# Reading a Lysine-Rich Surface: A Minibinder Against DosC

Start with a phenylalanine. It is the one aromatic side chain in a patch of target surface otherwise crowded with lysines, so a binder here has to satisfy grease and positive charge side by side. The target is the diguanylate cyclase DosC from Clostridiaceae, perhaps just one domain of it. Enzymes of this family make cyclic di-GMP, a bacterial signalling molecule.

Everything I describe, structures and outcomes alike, is computed from predicted models of the interface, not measured at the bench.

Target sequence: MKKYCKLLKEKDKEILQLKKELVVWRKQASLDQMTGTMNKIEGFKKLQCEMKRALITKENITVAFIDIDRLKEVNDRLGHCAGDQLLVDVSNILKRNVRKEDFIFRFGGDEFVVVFPNTEQFQAKKIWVRICNKIEKFNTQRNLMYSISLSAGFYEYCYNKKLTLKEFIQLADLDMYREKCQKQKEF

Our binder is a helical minibinder of 65 residues.

Starting design: GLTAEEQAEAFYEAHKKAYGDMLTKEDVRRVMVELFTPEQRERLYKLAKEDPEKAFELFLELYGQ

Predicted complex (target, then binder):
Amino acid sequence: MKKYCKLLKEKDKEILQLKKELVVWRKQASLDQMTGTMNKIEGFKKLQCEMKRALITKENITVAFIDIDRLKEVNDRLGHCAGDQLLVDVSNILKRNVRKEDFIFRFGGDEFVVVFPNTEQFQAKKIWVRICNKIEKFNTQRNLMYSISLSAGFYEYCYNKKLTLKEFIQLADLDMYREKCQKQKEF
Amino acid sequence: GLTAEEQAEAFYEAHKKAYGDMLTKEDVRRVMVELFTPEQRERLYKLAKEDPEKAFELFLELYGQ
């Protein structure tokens, strides 16, 4: 009787420890290891959840699709370590300047998506202006090897419209591409 | 039947046809082969042939369980 109860208590402790290890492993698997943002699939999962939740709460969602301008030039001129550091710097600026409920995931090698739950486009653009100001301040530092330049596009999902996750992201990406094309025309 | 890698490839090809490169081939292969059960893979690749949108939604729901 005592030996059997002791074995049960030991198994309960082992189960608790395994659950803790699973939580740590899931957090690590859900992150982009270089930048510490969500990886792409975890970001898609969370965005899908927010879109389903928005139907219930009747709240709009805004997405920003972000591309790092001239990352290849930084890599070519200064090496991949500098390009990796540029990615880390961008991710840190984004993470520090969005709200608690907002989230960021890495969509591609030089692309990020920011999701603003319960947020209209004009509100998301106010947050973006703050981010742009932080980037300008970052770029005024002495002894920088590179400067940061981002292109961003926005799309506001209205909770009562039929829109797939693919279409939502593609509309923000298209808006970002228009900004990128304008920059090329201006040099 | 199909191996895990063949099921992942079938899902990826249906996904690519409907959505382009939303998920990469490597993302699909790694997640479906390494993280999903045989039953989950079979549900996904068969659903992807019939309804790619629901298959993508199911893929995301199963991920991280």

That phenylalanine is F44 of the target. Around it lie the target's I41, K40, K45, Q48 and K166. In the starting model, the binder's L23 rests against I41 and F44, its L60 covers F44, K45 and Q48, and its E61 pairs with the target's K52. Each round edits the best design so far, which I call the reference.

1. The first round makes two edits, A14N and D27E. A14, in helix 1, has no steady contact with the target. D27, in helix 2, leans on the target's I41. With both edits in, the modelled interface improves, and the pair becomes the new reference. N14 still touches nothing steadily, while E27 keeps I41 and adds a salt bridge to K40. The longer acid may find that lysine more readily, though A14N could share the credit.

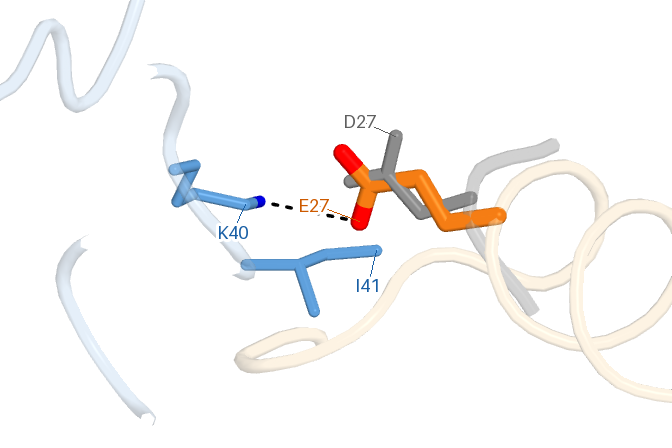
Close-up of D27E, with the old side chain in gray, the new one in orange and the target's K40 and I41 in blue. Only one of the repeated predictions is pictured each time, with dashes for its possible hydrogen bonds; the text counts only contacts that most of the models share.

2. Now Y19W and G64T. Y19, in helix 1, lies against the target's K166; G64, in the loop near the end of the chain, only grazes R26. The modelled interface holds level, so the reference stays put. W19 still covers K166, and T64 has no steady contact. Elsewhere, M22 picks up the target's F107 while E27 lets go of I41. One large aromatic appears to serve about as well as another over this lysine.

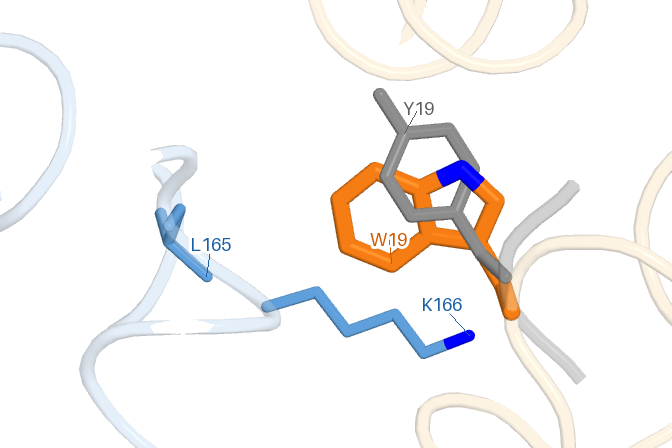
Close-up of Y19W, with the target's L165 and K166.

3. Two helix 1 edits come next, F11Y and A18G. F11 has no steady target contact, and A18 makes only slight contact with K166. Together they improve the modelled interface, and both are carried forward. Y11 remains out of touch with the target, but the backbone of G18 now hydrogen-bonds to K166. Glycine's lack of a side chain may allow that closer approach; what F11Y contributes, we can't tell.

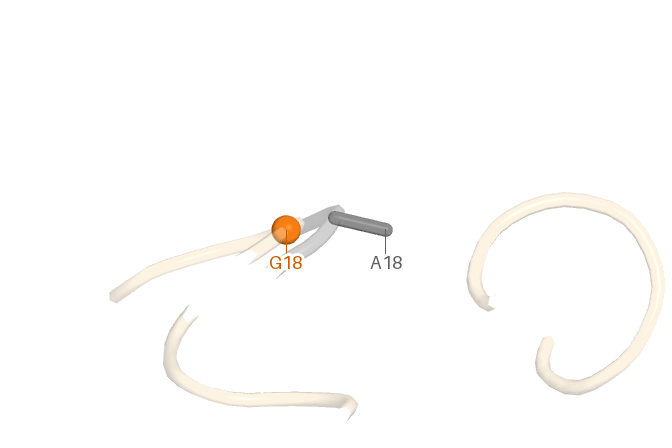
Close-up of A18G, where no target residue is close enough to be drawn.

4. This round has a single edit, E61A. E61 sits in helix 4, where its backbone hydrogen-bonds to the target's K45 and its side chain forms a salt bridge with K52. Here the modelled interface deteriorates, and the reference is kept. A61 holds the backbone bond, but the salt bridge is gone, and so is E57's backbone bond to Q48. The Y63 side chain gains hydrogen bonds to N39 and to the backbone of A29, which evidently isn't enough. Losing a negative charge beside lysines is the likely cost.

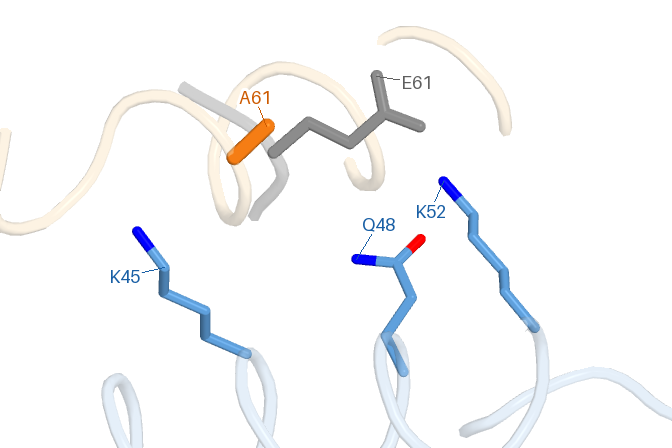
Close-up of E61A, with the target's K45, Q48 and K52.

5. Back to helix 2, with E27Q and V31Y. E27 has its salt bridge to K40 and its contact with I41; V31 just brushes I41. The outcome is a severe deterioration of the modelled interface, so neither edit is kept. The model no longer places the binder reliably, and there are no new contacts to read. Q27 is nearly the size of glutamate but carries no charge to offer K40, a plausible cause, although V31Y may also be to blame.

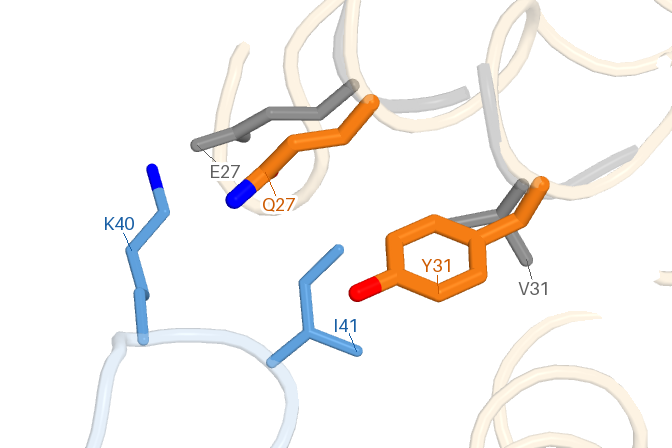
Close-up of E27Q and V31Y laid onto the earlier design's pose, with the target's K40 and I41.

6. The edits are E57Q and Y63F. E57, in helix 4, lies along the target's Q48 and hydrogen-bonds to it through its backbone. Y63, in the loop that follows, covers I41 and E42, with a backbone bond to K45. The modelled interface deteriorates sharply, and the reference stands. Again the predicted placement can't be trusted. One edit removes a charge and the other a hydroxyl, and this round can't say which matters more.

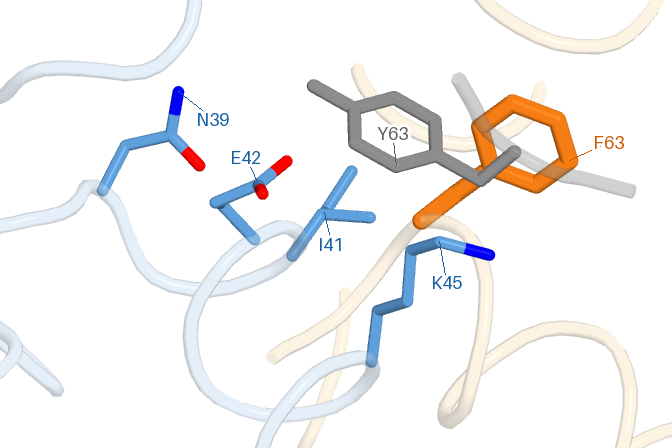
Close-up of Y63F laid onto the earlier design's pose, with the target's N39, I41, E42 and K45.

7. Next, Y19F and L23P. Y19 covers K166 and bonds to it through its backbone, while L23, in the loop between helices 1 and 2, nestles against I41 and F44. Once more the modelled interface deteriorates by a wide margin, and the reference is unchanged. No dependable arrangement of the two chains survives. Proline offers less greasy surface than leucine to I41 and F44, which may be part of it, but Y19F isn't cleared.

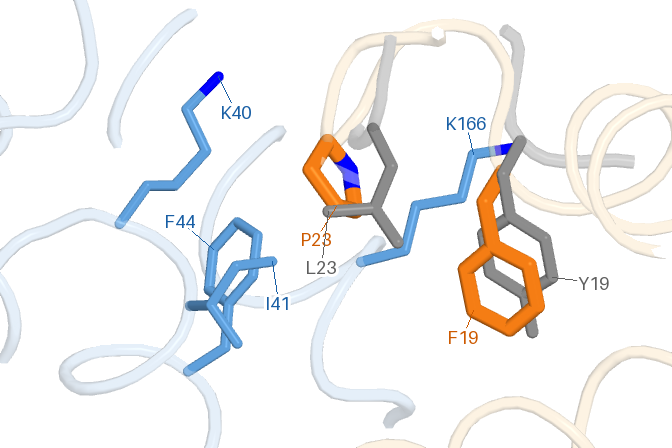
Close-up of L23P and Y19F, with the target's K40, I41, F44 and K166.

8. Helix 4 again, with E53S and E57Q. E53 makes light contact with the target's T164; E57 has its backbone bond to Q48 and its side chain against the same residue. A large deterioration of the modelled interface follows, and both edits are dropped. The binder's position is too uncertain to read contacts from. Both edits remove negative charge from a binder facing many lysines, a reasonable suspect but not an isolated one.

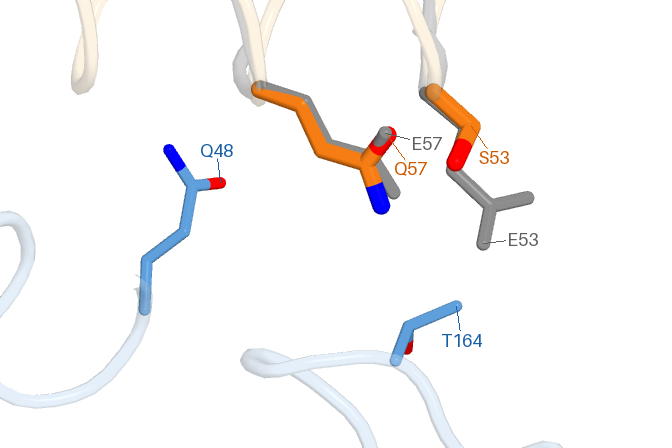
Close-up of E57Q and E53S laid onto the earlier design's pose, with the target's Q48 and T164.

9. One edit, H15I, in helix 1. H15 has no steady contact with the target. The modelled interface improves, and I15 joins the reference. I15 doesn't touch the target either. F59 gains I41, but F56 loses F44, L60 loses K45, and E61 loses its salt bridge to K52. Those contacts don't explain the gain; a greasier residue may help the binder's own fold instead.

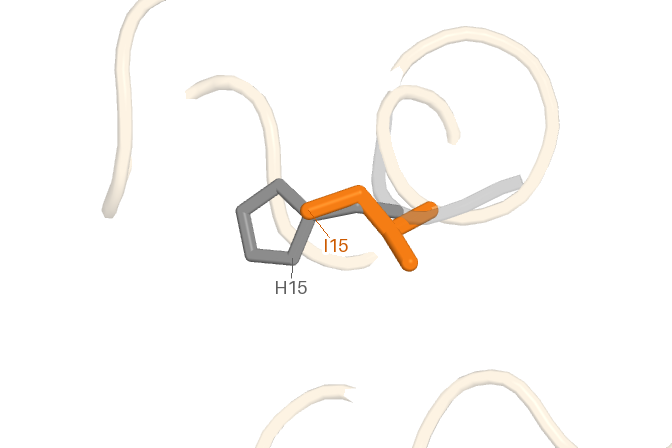
Close-up of H15I, where no target residue is close enough to be drawn.

10. E57D and L60M are the edits. E57 still has Q48, by side chain and backbone, and L60 covers F44 and Q48 while its backbone bonds to K45. The modelled interface deteriorates badly, so the reference remains. Yet M60 keeps its bond and its old contacts, and adds I41 and K45. D57, on the other hand, hardly meets Q48. Aspartate keeps the charge but is shorter, so reach may matter at 57 as well.

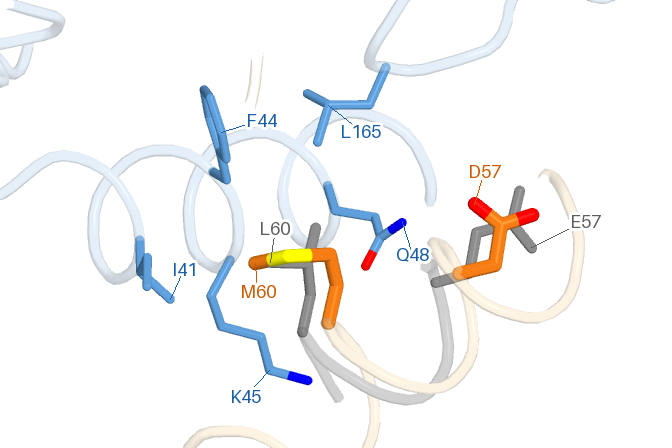
Close-up of L60M and E57D, with the target's I41, F44, K45, Q48 and L165.

11. Here we have E27D and Y63F. E27 holds its salt bridge to K40; Y63 lies over I41 and E42, with its backbone bonded to K45. The modelled interface deteriorates, plainly but not drastically, and the reference is retained. D27 keeps the salt bridge and gains I41. F63 keeps everything and gains K45. On contacts alone this should look fine, so they don't explain the loss.

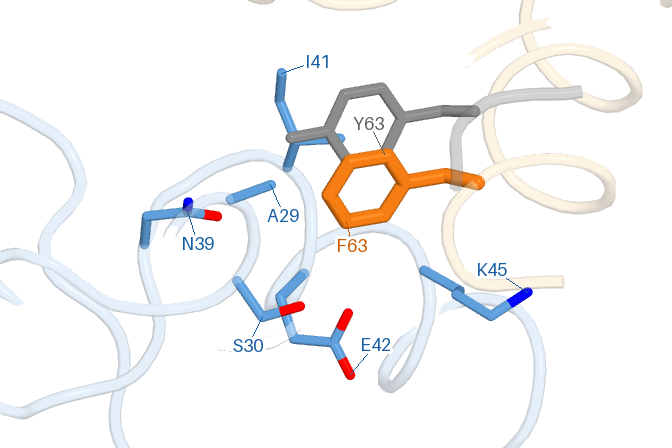
Close-up of Y63F, with the target's A29, S30, N39, I41, E42 and K45.

12. The edits are V31I and E57Q. V31 just skims I41, and E57 has its usual two contacts with Q48. What comes back is a much deteriorated modelled interface, and nothing is carried forward. I31 now sits firmly against I41, though F59 loses that residue. Q57 keeps both contacts with Q48. What it lacks is the negative charge, which may count here even without a visible salt bridge.

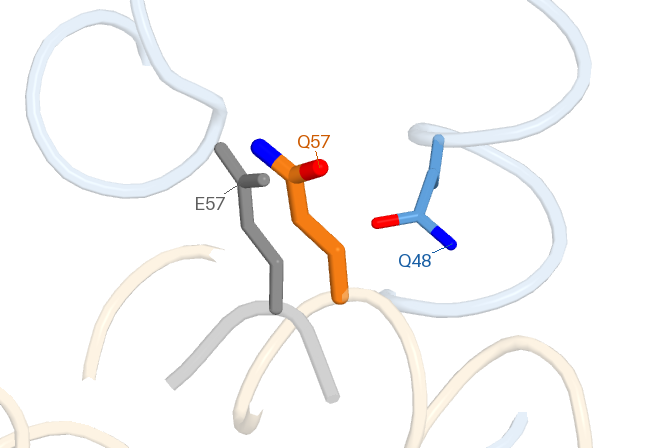
Close-up of E57Q, with the target's Q48.

13. Two greasy positions change, L23M and F59A. L23 rests on I41 and F44; F59, in helix 4, touches I41. The modelled interface deteriorates heavily, leaving the reference as it was. The prediction gives no pose worth interpreting. F59A swaps a large aromatic for a very small side chain, a likely loss near I41, but L23M is untested on its own.

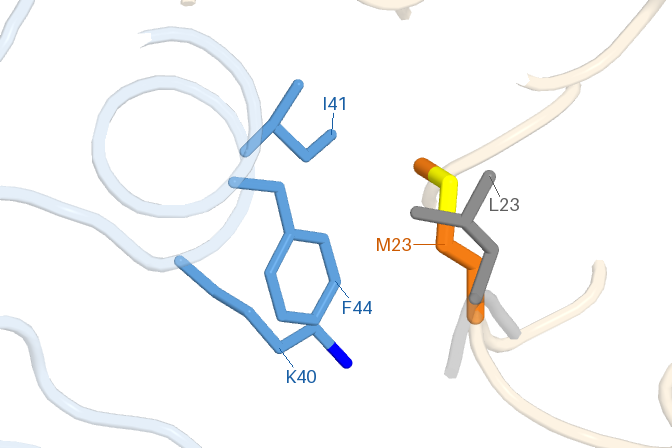
Close-up of L23M laid onto the earlier design's pose, with the target's K40, I41 and F44.

14. D21H and L23F both fall in the loop after helix 1. D21 has faint contact with the target's F107 and Q170, and L23 has I41 and F44. The modelled interface deteriorates, and we keep the reference. F23 holds its partners and adds K40, M22 reaches I169 and Q170, and F56 meets F44. H21 has no steady contact, and G18 loses its backbone bond to K166. The bulkier ring at 23 may fit less comfortably, despite the added contacts.

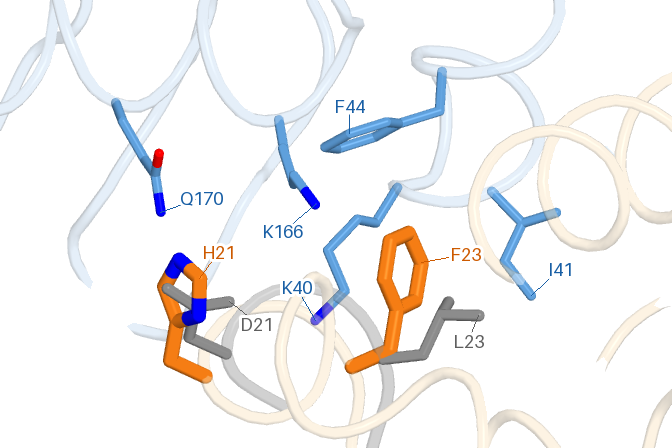
Close-up of L23F and D21H, with the target's K40, I41, F44, K166 and Q170.

15. E27T is paired with F56M. E27 has its salt bridge to K40, and F56, in helix 4, lies against the target's L165. The modelled interface deteriorates greatly; the reference holds. There is no reliable pose to inspect. Threonine is shorter than glutamate and uncharged, so it can't replace that salt bridge, though F56M may contribute.

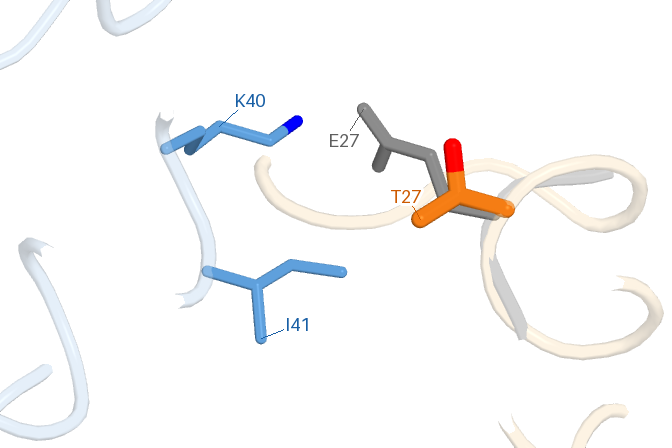
Close-up of E27T laid onto the earlier design's pose, with the target's K40 and I41.

16. E27V stands alone. E27, once more, is the salt-bridge partner of K40. With this one edit the modelled interface deteriorates drastically, and the reference stays. The predicted placement falls apart. Nothing else changed, so the loss belongs to position 27, and the missing negative charge is the natural suspect.

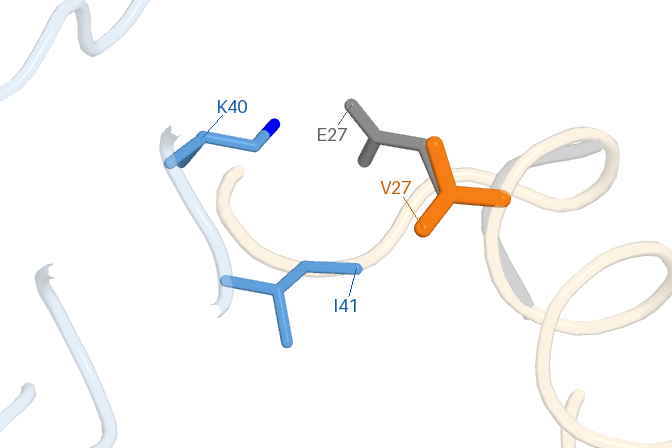
Close-up of E27V laid onto the earlier design's pose, with the target's K40 and I41.

17. T3S and L35Q, one near the start of the chain and one in helix 2, alter residues with no steady target contact. The modelled interface improves, and both edits enter the reference. Neither new residue touches the target. Y19 now bonds to K166 through both backbone and side chain, and L60 regains K45. G18 loses its bond to K166, M22 loses F107, and F59 loses I41. With such mixed changes, the contacts don't settle why.

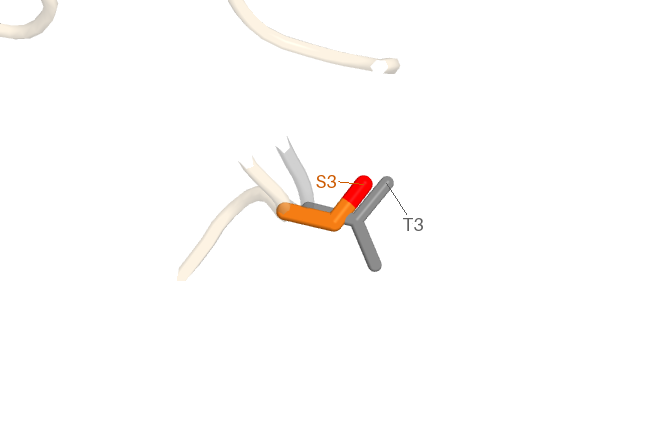
Close-up of T3S, where no target residue is close enough to be drawn.

That reference is the overall best: the start plus T3S, F11Y, A14N, H15I, A18G, D27E and L35Q. Its modelled interface is a large improvement on the starting one.

Final design: GLSAEEQAEAYYENIKKGYGDMLTKEEVRRVMVEQFTPEQRERLYKLAKEDPEKAFELFLELYGQ

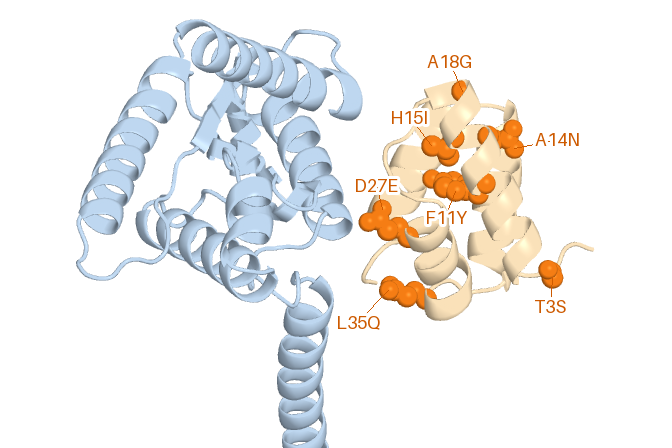
The whole final complex, with the target in pale blue, the binder in pale orange and the side chains that differ from the start as orange spheres.

So what does this target want, as far as the predictions go? First, a negative charge at 27, facing K40. Glutamate is favored; valine alone is ruinous, and glutamine and threonine fare no better in pairs. Aspartate can make the salt bridge, but both designs carrying it rank lower, each with another difference.

Helix 4 should keep glutamate at 57. Glutamine and the shorter aspartate both accompany large losses, always with a partner edit. An acid at 61 is also favored, even though its salt bridge to K52 is absent from the final model.

For the greasy center, I41 and F44, the predictions favor leucine at 23. Proline, methionine and phenylalanine all appear in losing pairs. Leucine at 60 and phenylalanine at 56 and 59 are worth keeping, on thinner evidence. Over K166, a large aromatic at 19 suits, and tyrosine or tryptophan will do. Tyrosine at 63 is the safer choice, as phenylalanine appears only in losing pairs.

Avoid stripping negative charge from the lysine-facing side, and don't judge an edit by its contact count: some losing designs gain contacts. Finally, look beyond the interface. H15I, on its own, improves the prediction without touching the target at all.